# Fitting a minibinder to a Hymenobacter DUF306 protein

The surface covered by the binder has two neighbouring parts. One is a long loop bearing aromatic, aliphatic and small polar side chains, and the other is the beginning of a helix. They belong to a DUF306 domain-containing protein from Hymenobacter, and the sequence shown may be just one domain of it.

Target sequence: MALLGSCKKEESSSSIQRTRWMLVQVEDFPVTLSSYSPTFSSYIQFNTDSKTEGLAPCNSFGGTYVLGTGTQLRITQQASTRTTCAAQNIEDRYLNALPRTTRYEISGRELRLFDAATPTPILVFSAAD

Starting binder, a 63-residue minibinder with three helices: QTLEEEFLRLKKEFVKAMLIVQKLSPKVQKFSEEQIDKIANKYSIDELKEYIAYLKEFIKENQ

Every structure and effect described here comes from computational prediction, and no binding has been measured.

The target's loop includes Asp28, Phe29, Pro30, Leu33, Ser34 and Tyr36, while its helix presents Asn89, Ile90 and Arg93. The binder's third helix reaches both. Each step makes one or two substitutions in the template, meaning the best design so far, and the variant is compared with that template.

## The third helix and the target's helix

Step 1 changes binder glutamate 50 to glutamine and phenylalanine 58 to tyrosine, both in the third helix. Glu50 hydrogen bonds to the backbone of target Gln88, Asn89 and Ile90 and to the Asn89 side chain, while Phe58 rests against target Thr32. The variant is expected to be a weaker binder, and the model cannot place it reliably. A carboxylate suits the exposed backbone NH groups at the start of a helix, so the neutral amide may be the problem, although the tyrosine could also contribute.

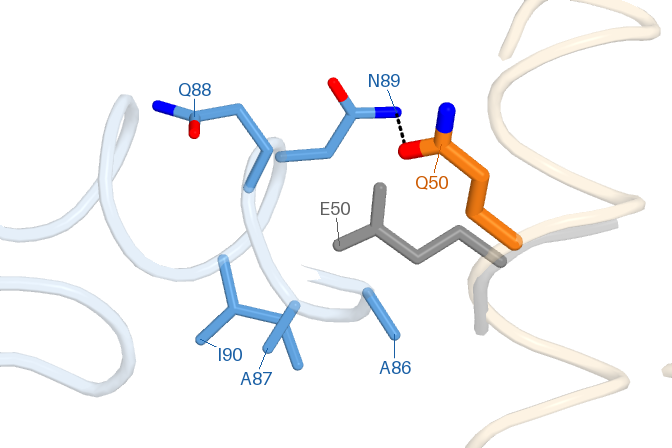
Glutamate 50 to glutamine near target Ala86 to Ile90, with the old side chain gray, the new one orange and target residues blue. The close-ups each come from a single predicted structure, whose polar contacts are dashed; the discussion ignores those that don't recur across predictions.

Step 2 takes lysine 42 to phenylalanine in the second helix and glutamate 47 to arginine in the third. Lys42 forms a salt bridge with target Asp28, and Glu47 forms one with target Arg93 while touching Asn89. A much weaker binder is expected, with no dependable pose. Neither bridge can survive, and Arg47 would face a like charge, but the two effects cannot be separated.

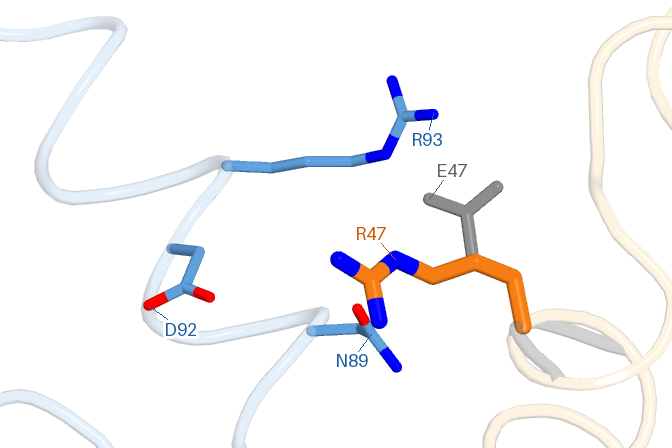
Glutamate 47 to arginine, overlaid on the template's pose, with target Asn89, Asp92 and Arg93.

In step 3 the only substitution is glutamate 50 to asparagine, at the residue that bonds to the first turn of the target's helix. This design is expected to bind far more weakly, and its position on the target is uncertain. Asparagine is both uncharged and one carbon shorter, so it probably lacks the attraction and the reach that hold the glutamate there.

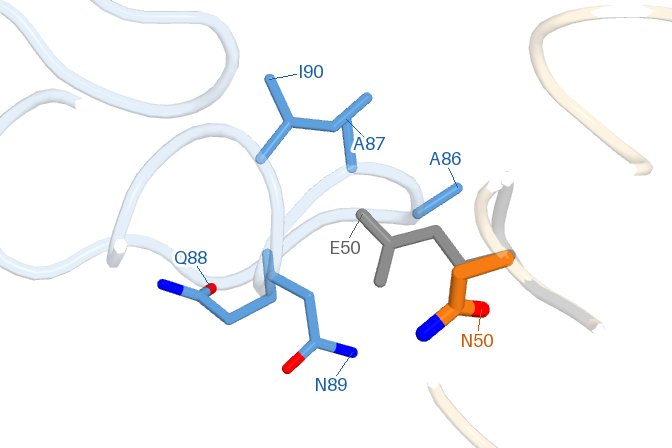
Glutamate 50 to asparagine, overlaid on the template's pose, with target Ala86 to Ile90.

Step 4 converts aspartate 46 to asparagine, early in the third helix, where the side chain only grazes target Asn89. The expectation is a weaker binder, without a well-defined pose. So faint a contact does not explain the loss. The negative charge may help stabilize the start of the binder's own helix.

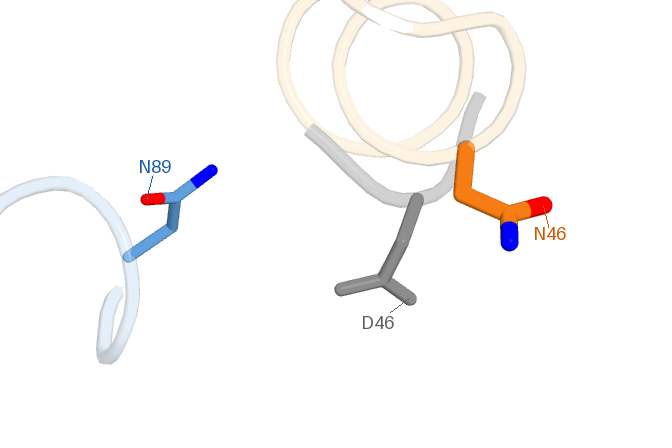
Aspartate 46 to asparagine beside target Asn89.

Step 5 moves to the other end of that helix and changes glutamate 61 to lysine. Glu61 hydrogen bonds to target Ser34. The variant is expected to be a stronger binder and becomes the template. Lys61 makes no lasting contact with the target, so the contacts offer no reason for the gain.

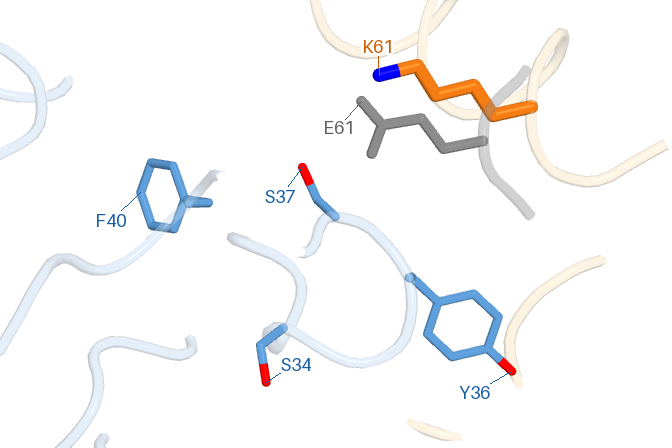
Glutamate 61 to lysine near target Ser34, Tyr36, Ser37 and Phe40.

## Around target Asp28, Phe29 and Pro30

Step 6 combines glutamate 4 to lysine, in the first helix, with phenylalanine 31 to tyrosine, in the loop that follows. Glu4 has no regular partner on the target, whereas Phe31 lies against target Asp28. Binding is expected to be much weaker, and no reliable complex emerges. The added hydroxyl may crowd a close fit, or the charge reversal may disturb the binder itself.

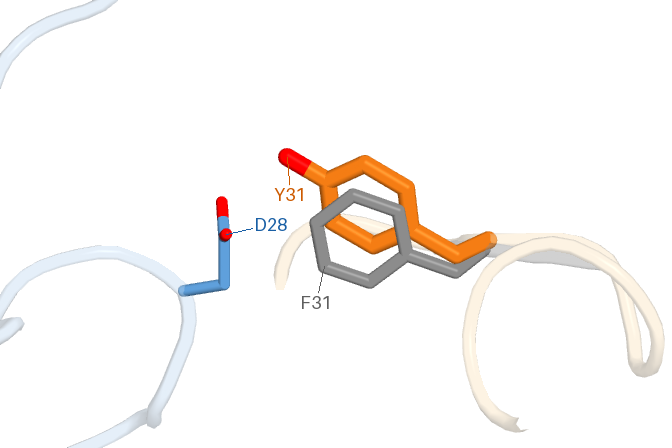
Phenylalanine 31 to tyrosine, overlaid on the template's pose, with target Asp28.

Step 7 changes methionine 18 to isoleucine in the first helix and isoleucine 39 to arginine in the second. Met18 touches target Pro30, and Ile39 touches target Asp28. Together they are expected to give a far weaker binder, which the model cannot position with confidence. Arginine might seem a natural partner for aspartate, but it may fit poorly in a nonpolar slot. The branched Ile18 could equally be responsible.

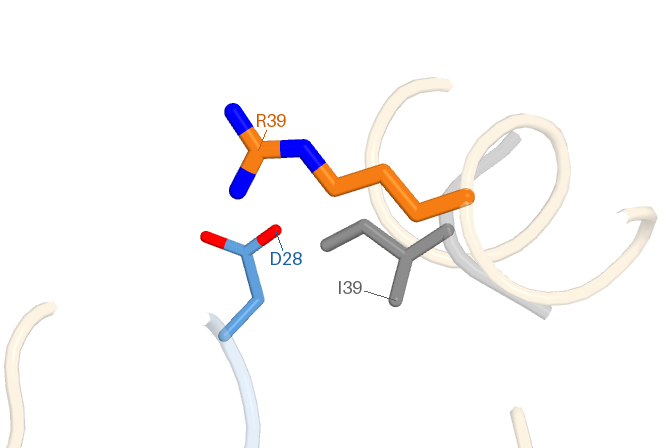
Isoleucine 39 to arginine, overlaid on the template's pose, with target Asp28.

Step 8 substitutes lysine 27 to methionine in the binder's first loop, where the lysine keeps no consistent contact with the target. This variant is expected to be a weaker binder. Met27 finds no partner either, so the cause is unclear, though an exposed site may simply suit a charged residue.

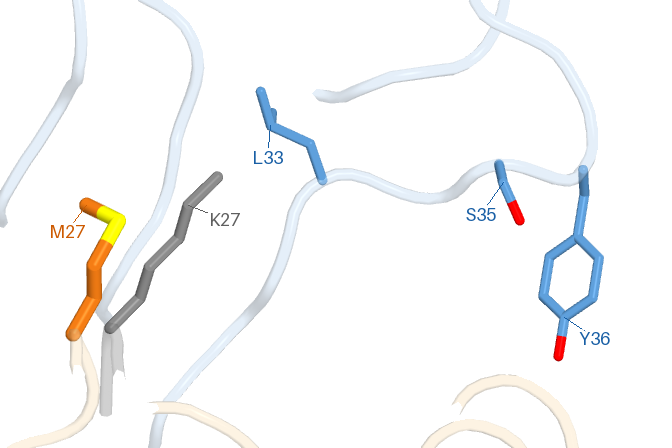
Lysine 27 to methionine near target Leu33, Ser35 and Tyr36.

Step 9 pairs leucine 55 to lysine with phenylalanine 58 to tyrosine, both in the third helix. In this template Leu55 meets target Phe29 and Phe58 meets target Tyr36. The pair is expected to make a much weaker binder, and the pose is unresolved. Both substitutions add polarity to nonpolar contacts, and a charge beside Phe29 is plausibly costly, but this step cannot divide the blame.

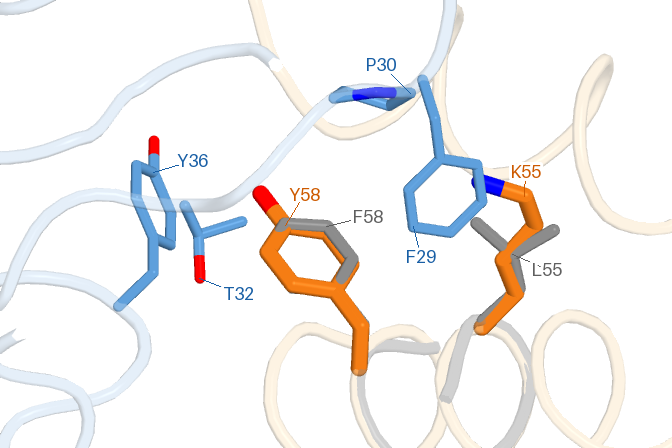
Leucine 55 to lysine and phenylalanine 58 to tyrosine, overlaid on the template's pose, with target Phe29, Pro30, Thr32 and Tyr36.

Step 10 changes tyrosine 43 to arginine, in the loop before the third helix. The tyrosine lies against target Arg93. Far weaker binding is expected, and the model settles on no trustworthy arrangement. An aromatic ring is a good neighbour for arginine, whereas a second positive charge probably repels it.

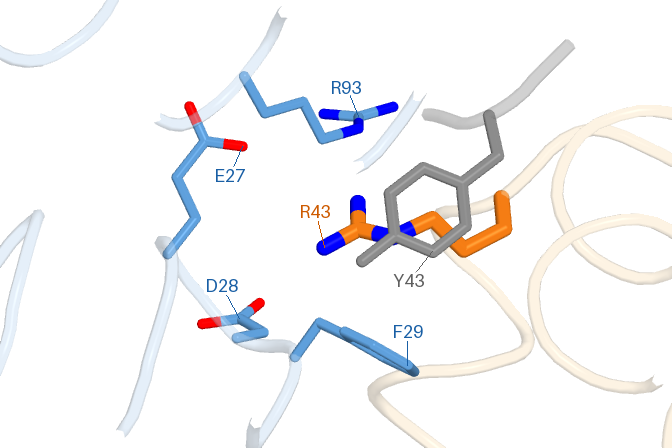
Tyrosine 43 to arginine among target Glu27, Asp28, Phe29 and Arg93.

Step 11 makes two substitutions, valine 28 to isoleucine in the first loop and tyrosine 54 to isoleucine in the third helix. Val28 touches target Pro30, and Tyr54 touches target Phe29. The result is expected to be a stronger binder, and both isoleucines pass into the template. Each keeps its predecessor's partner. Ile28 may cover the proline more fully, or the smaller Ile54 may let the surfaces sit closer, but neither can be credited alone.

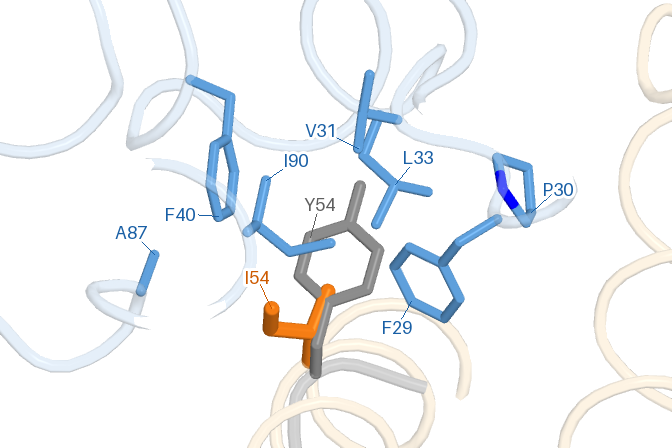
Tyrosine 54 to isoleucine near target Phe29, Pro30, Val31, Leu33 and Ile90.

Step 12 changes isoleucine 54 to phenylalanine, at the same contact with target Phe29. The design is expected to be a much weaker binder. Yet Phe54 reaches more of the target, touching Val31, Ser34 and Ile90 as well as Phe29. Wider contact need not mean a better fit: this site seems to prefer a compact aliphatic group to a ring, which also agrees with step 11.

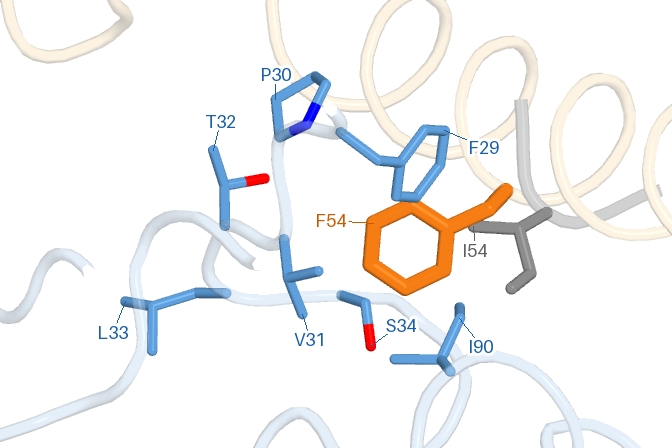
Isoleucine 54 to phenylalanine among target Phe29, Val31, Ser34 and Ile90.

## Both ends of the interface and the nonpolar centre

Step 13 changes lysine 61 to glutamate, restoring the starting residue at a site where the lysine has no stable target contact. A much stronger binder is expected, and this becomes the template. Glu61 hydrogen bonds to target Ser34 and lies against both Ser34 and Tyr36, while binder Glu57 gains a contact with Tyr36. The preference is the reverse of that in step 5. The two templates' backgrounds differ only at positions 28 and 54, so the isoleucines probably seat the helix in a way that lets glutamate work better.

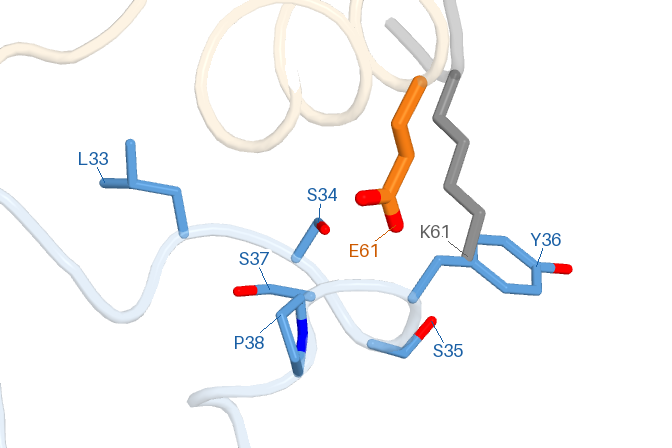
Lysine 61 to glutamate beside target Leu33 to Pro38.

Step 14 takes glutamate 50 to arginine. In this template the glutamate touches target Ala87 and hydrogen bonds to the Asn89 side chain and the backbone of Asn89 and Ile90. The variant is expected to bind far more weakly. Arg50 merely brushes Asn89 and the binder shifts, so that Phe14 and Met18 leave target Phe29 and Tyr51 leaves target Ile90. Arginine cannot accept these hydrogen bonds, and with glutamine and asparagine it points to a need for the carboxylate.

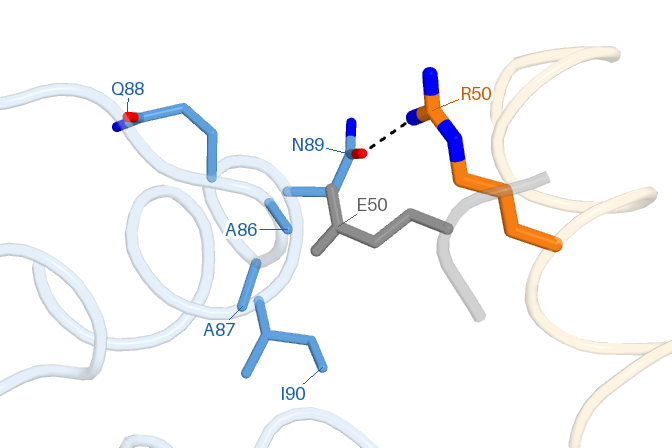
Glutamate 50 to arginine near target Ala86 to Ile90.

Step 15 joins phenylalanine 14 to tyrosine, in the first helix, with lysine 27 to histidine. Phe14 sits against target Phe29, and Lys27 has no steady partner. Here the expectation is a weaker binder. Tyr14 still touches Phe29 and His27 stays unengaged, but binder Met18 loses its contact with Phe29. The hydroxyl may disturb that cluster, although losing Lys27 is unfavourable by itself in step 8.

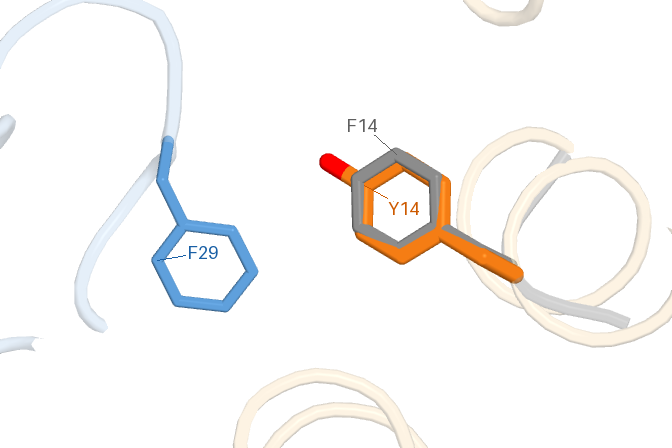
Phenylalanine 14 to tyrosine beside target Phe29.

Step 16 changes phenylalanine 14 to methionine and glutamate 47 to methionine. The old residues supply a ring against target Phe29 and, from Glu47, a contact with target Asn89 and the salt bridge to Arg93. This is expected to be a far weaker binder, with no convincing pose. Methionine offers neither a ring nor a charge, and either loss could account for the result.

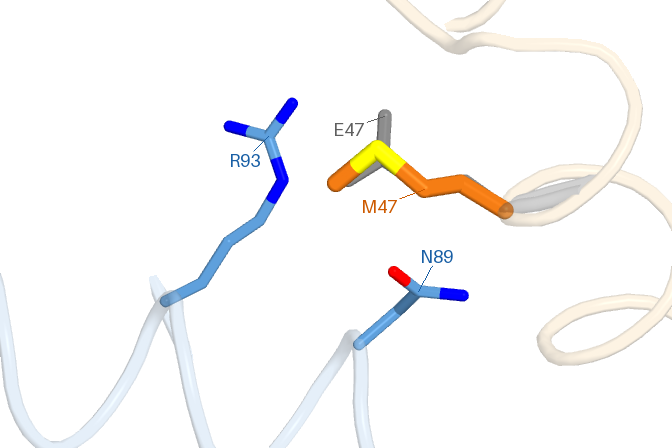
Glutamate 47 to methionine, overlaid on the template's pose, with target Asn89 and Arg93.

Step 17 changes glutamate 61 to arginine, where the glutamate bonds to target Ser34 and touches Tyr36. Binding is expected to weaken. Arg61 still lies against both residues but forms no hydrogen bond, and the contacts of binder Glu57 with target Tyr36 and binder Met18 with target Phe29 disappear. With the two isoleucines present, glutamate outdoes both positive residues, perhaps because its bond to Ser34 steadies the helix.

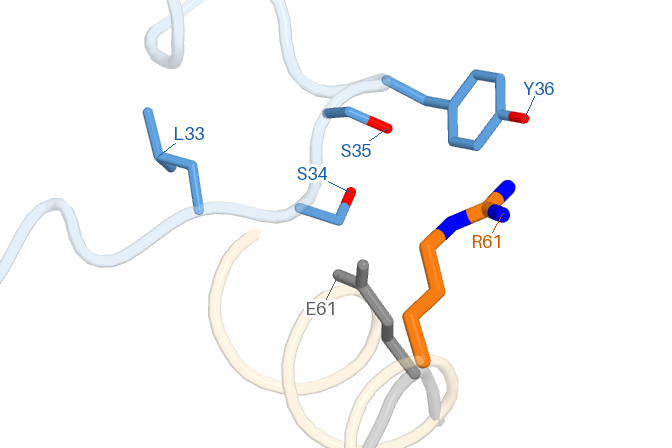
Glutamate 61 to arginine beside target Leu33 to Tyr36.

Step 18 makes the single substitution leucine 55 to lysine, at a contact with target Phe29. The variant is expected to be a much weaker binder. Lys55 hydrogen bonds to the backbone of target Thr32 and the pose moves, separating binder Met18, Ile28 and Tyr43 from target Phe29, Pro30 and Arg93, respectively. One new bond apparently cannot repay the disruption of a nonpolar cluster, and this substitution could be enough to explain step 9.

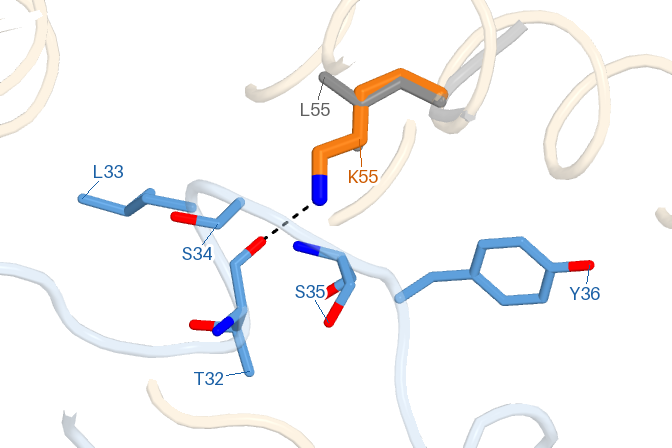
Leucine 55 to lysine, with the old binder overlaid on the new pose, near target Thr32 to Tyr36.

## What the target asks of a binder

The best design is the template from step 13. It differs from the start only by valine 28 to isoleucine and tyrosine 54 to isoleucine. It is expected to be a much stronger binder than the starting design, and its interface is predicted with confidence.

Final binder: QTLEEEFLRLKKEFVKAMLIVQKLSPKIQKFSEEQIDKIANKYSIDELKEYIAILKEFIKENQ

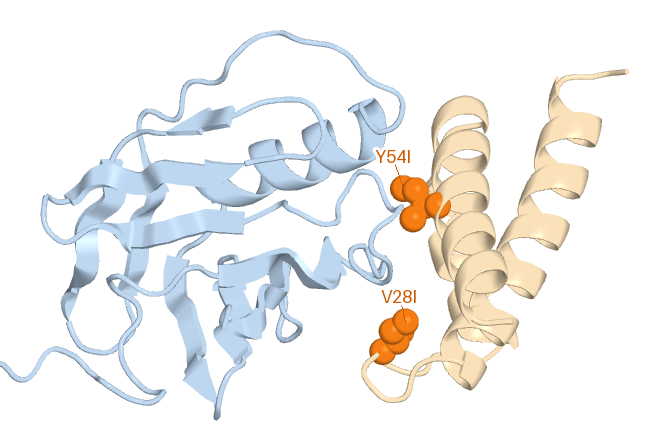
The final complex, with the target pale blue, the binder pale orange and the side chains that differ from the start as orange spheres.

The predictions favour a largely nonpolar enclosure for target Phe29, built from binder Phe14, Met18, Tyr51, Ile54 and Leu55. Position 54 does best with a compact aliphatic side chain and position 55 with an uncharged one. Nearby, binder Ile28 and Phe58 cover target Leu33, Ile28 also meets Pro30, and Phe31 and Ile39 rest on Asp28, although none of these is tested alone.

At the target's helix, the predictions favour glutamate at binder position 50 to accept backbone hydrogen bonds, with Tyr43, Glu47 and Tyr51 gathered around target Arg93. At the other end, glutamate at position 61 suits target Ser34 and Tyr36, provided the two isoleucines are in place. Binder Asp46 and Lys27 are also worth keeping despite having little or no contact.

The changes to avoid, on these predictions, are a shorter, neutral or positive residue at position 50, a positive charge facing target Arg93, lysine at position 55 and a bulky ring at position 54.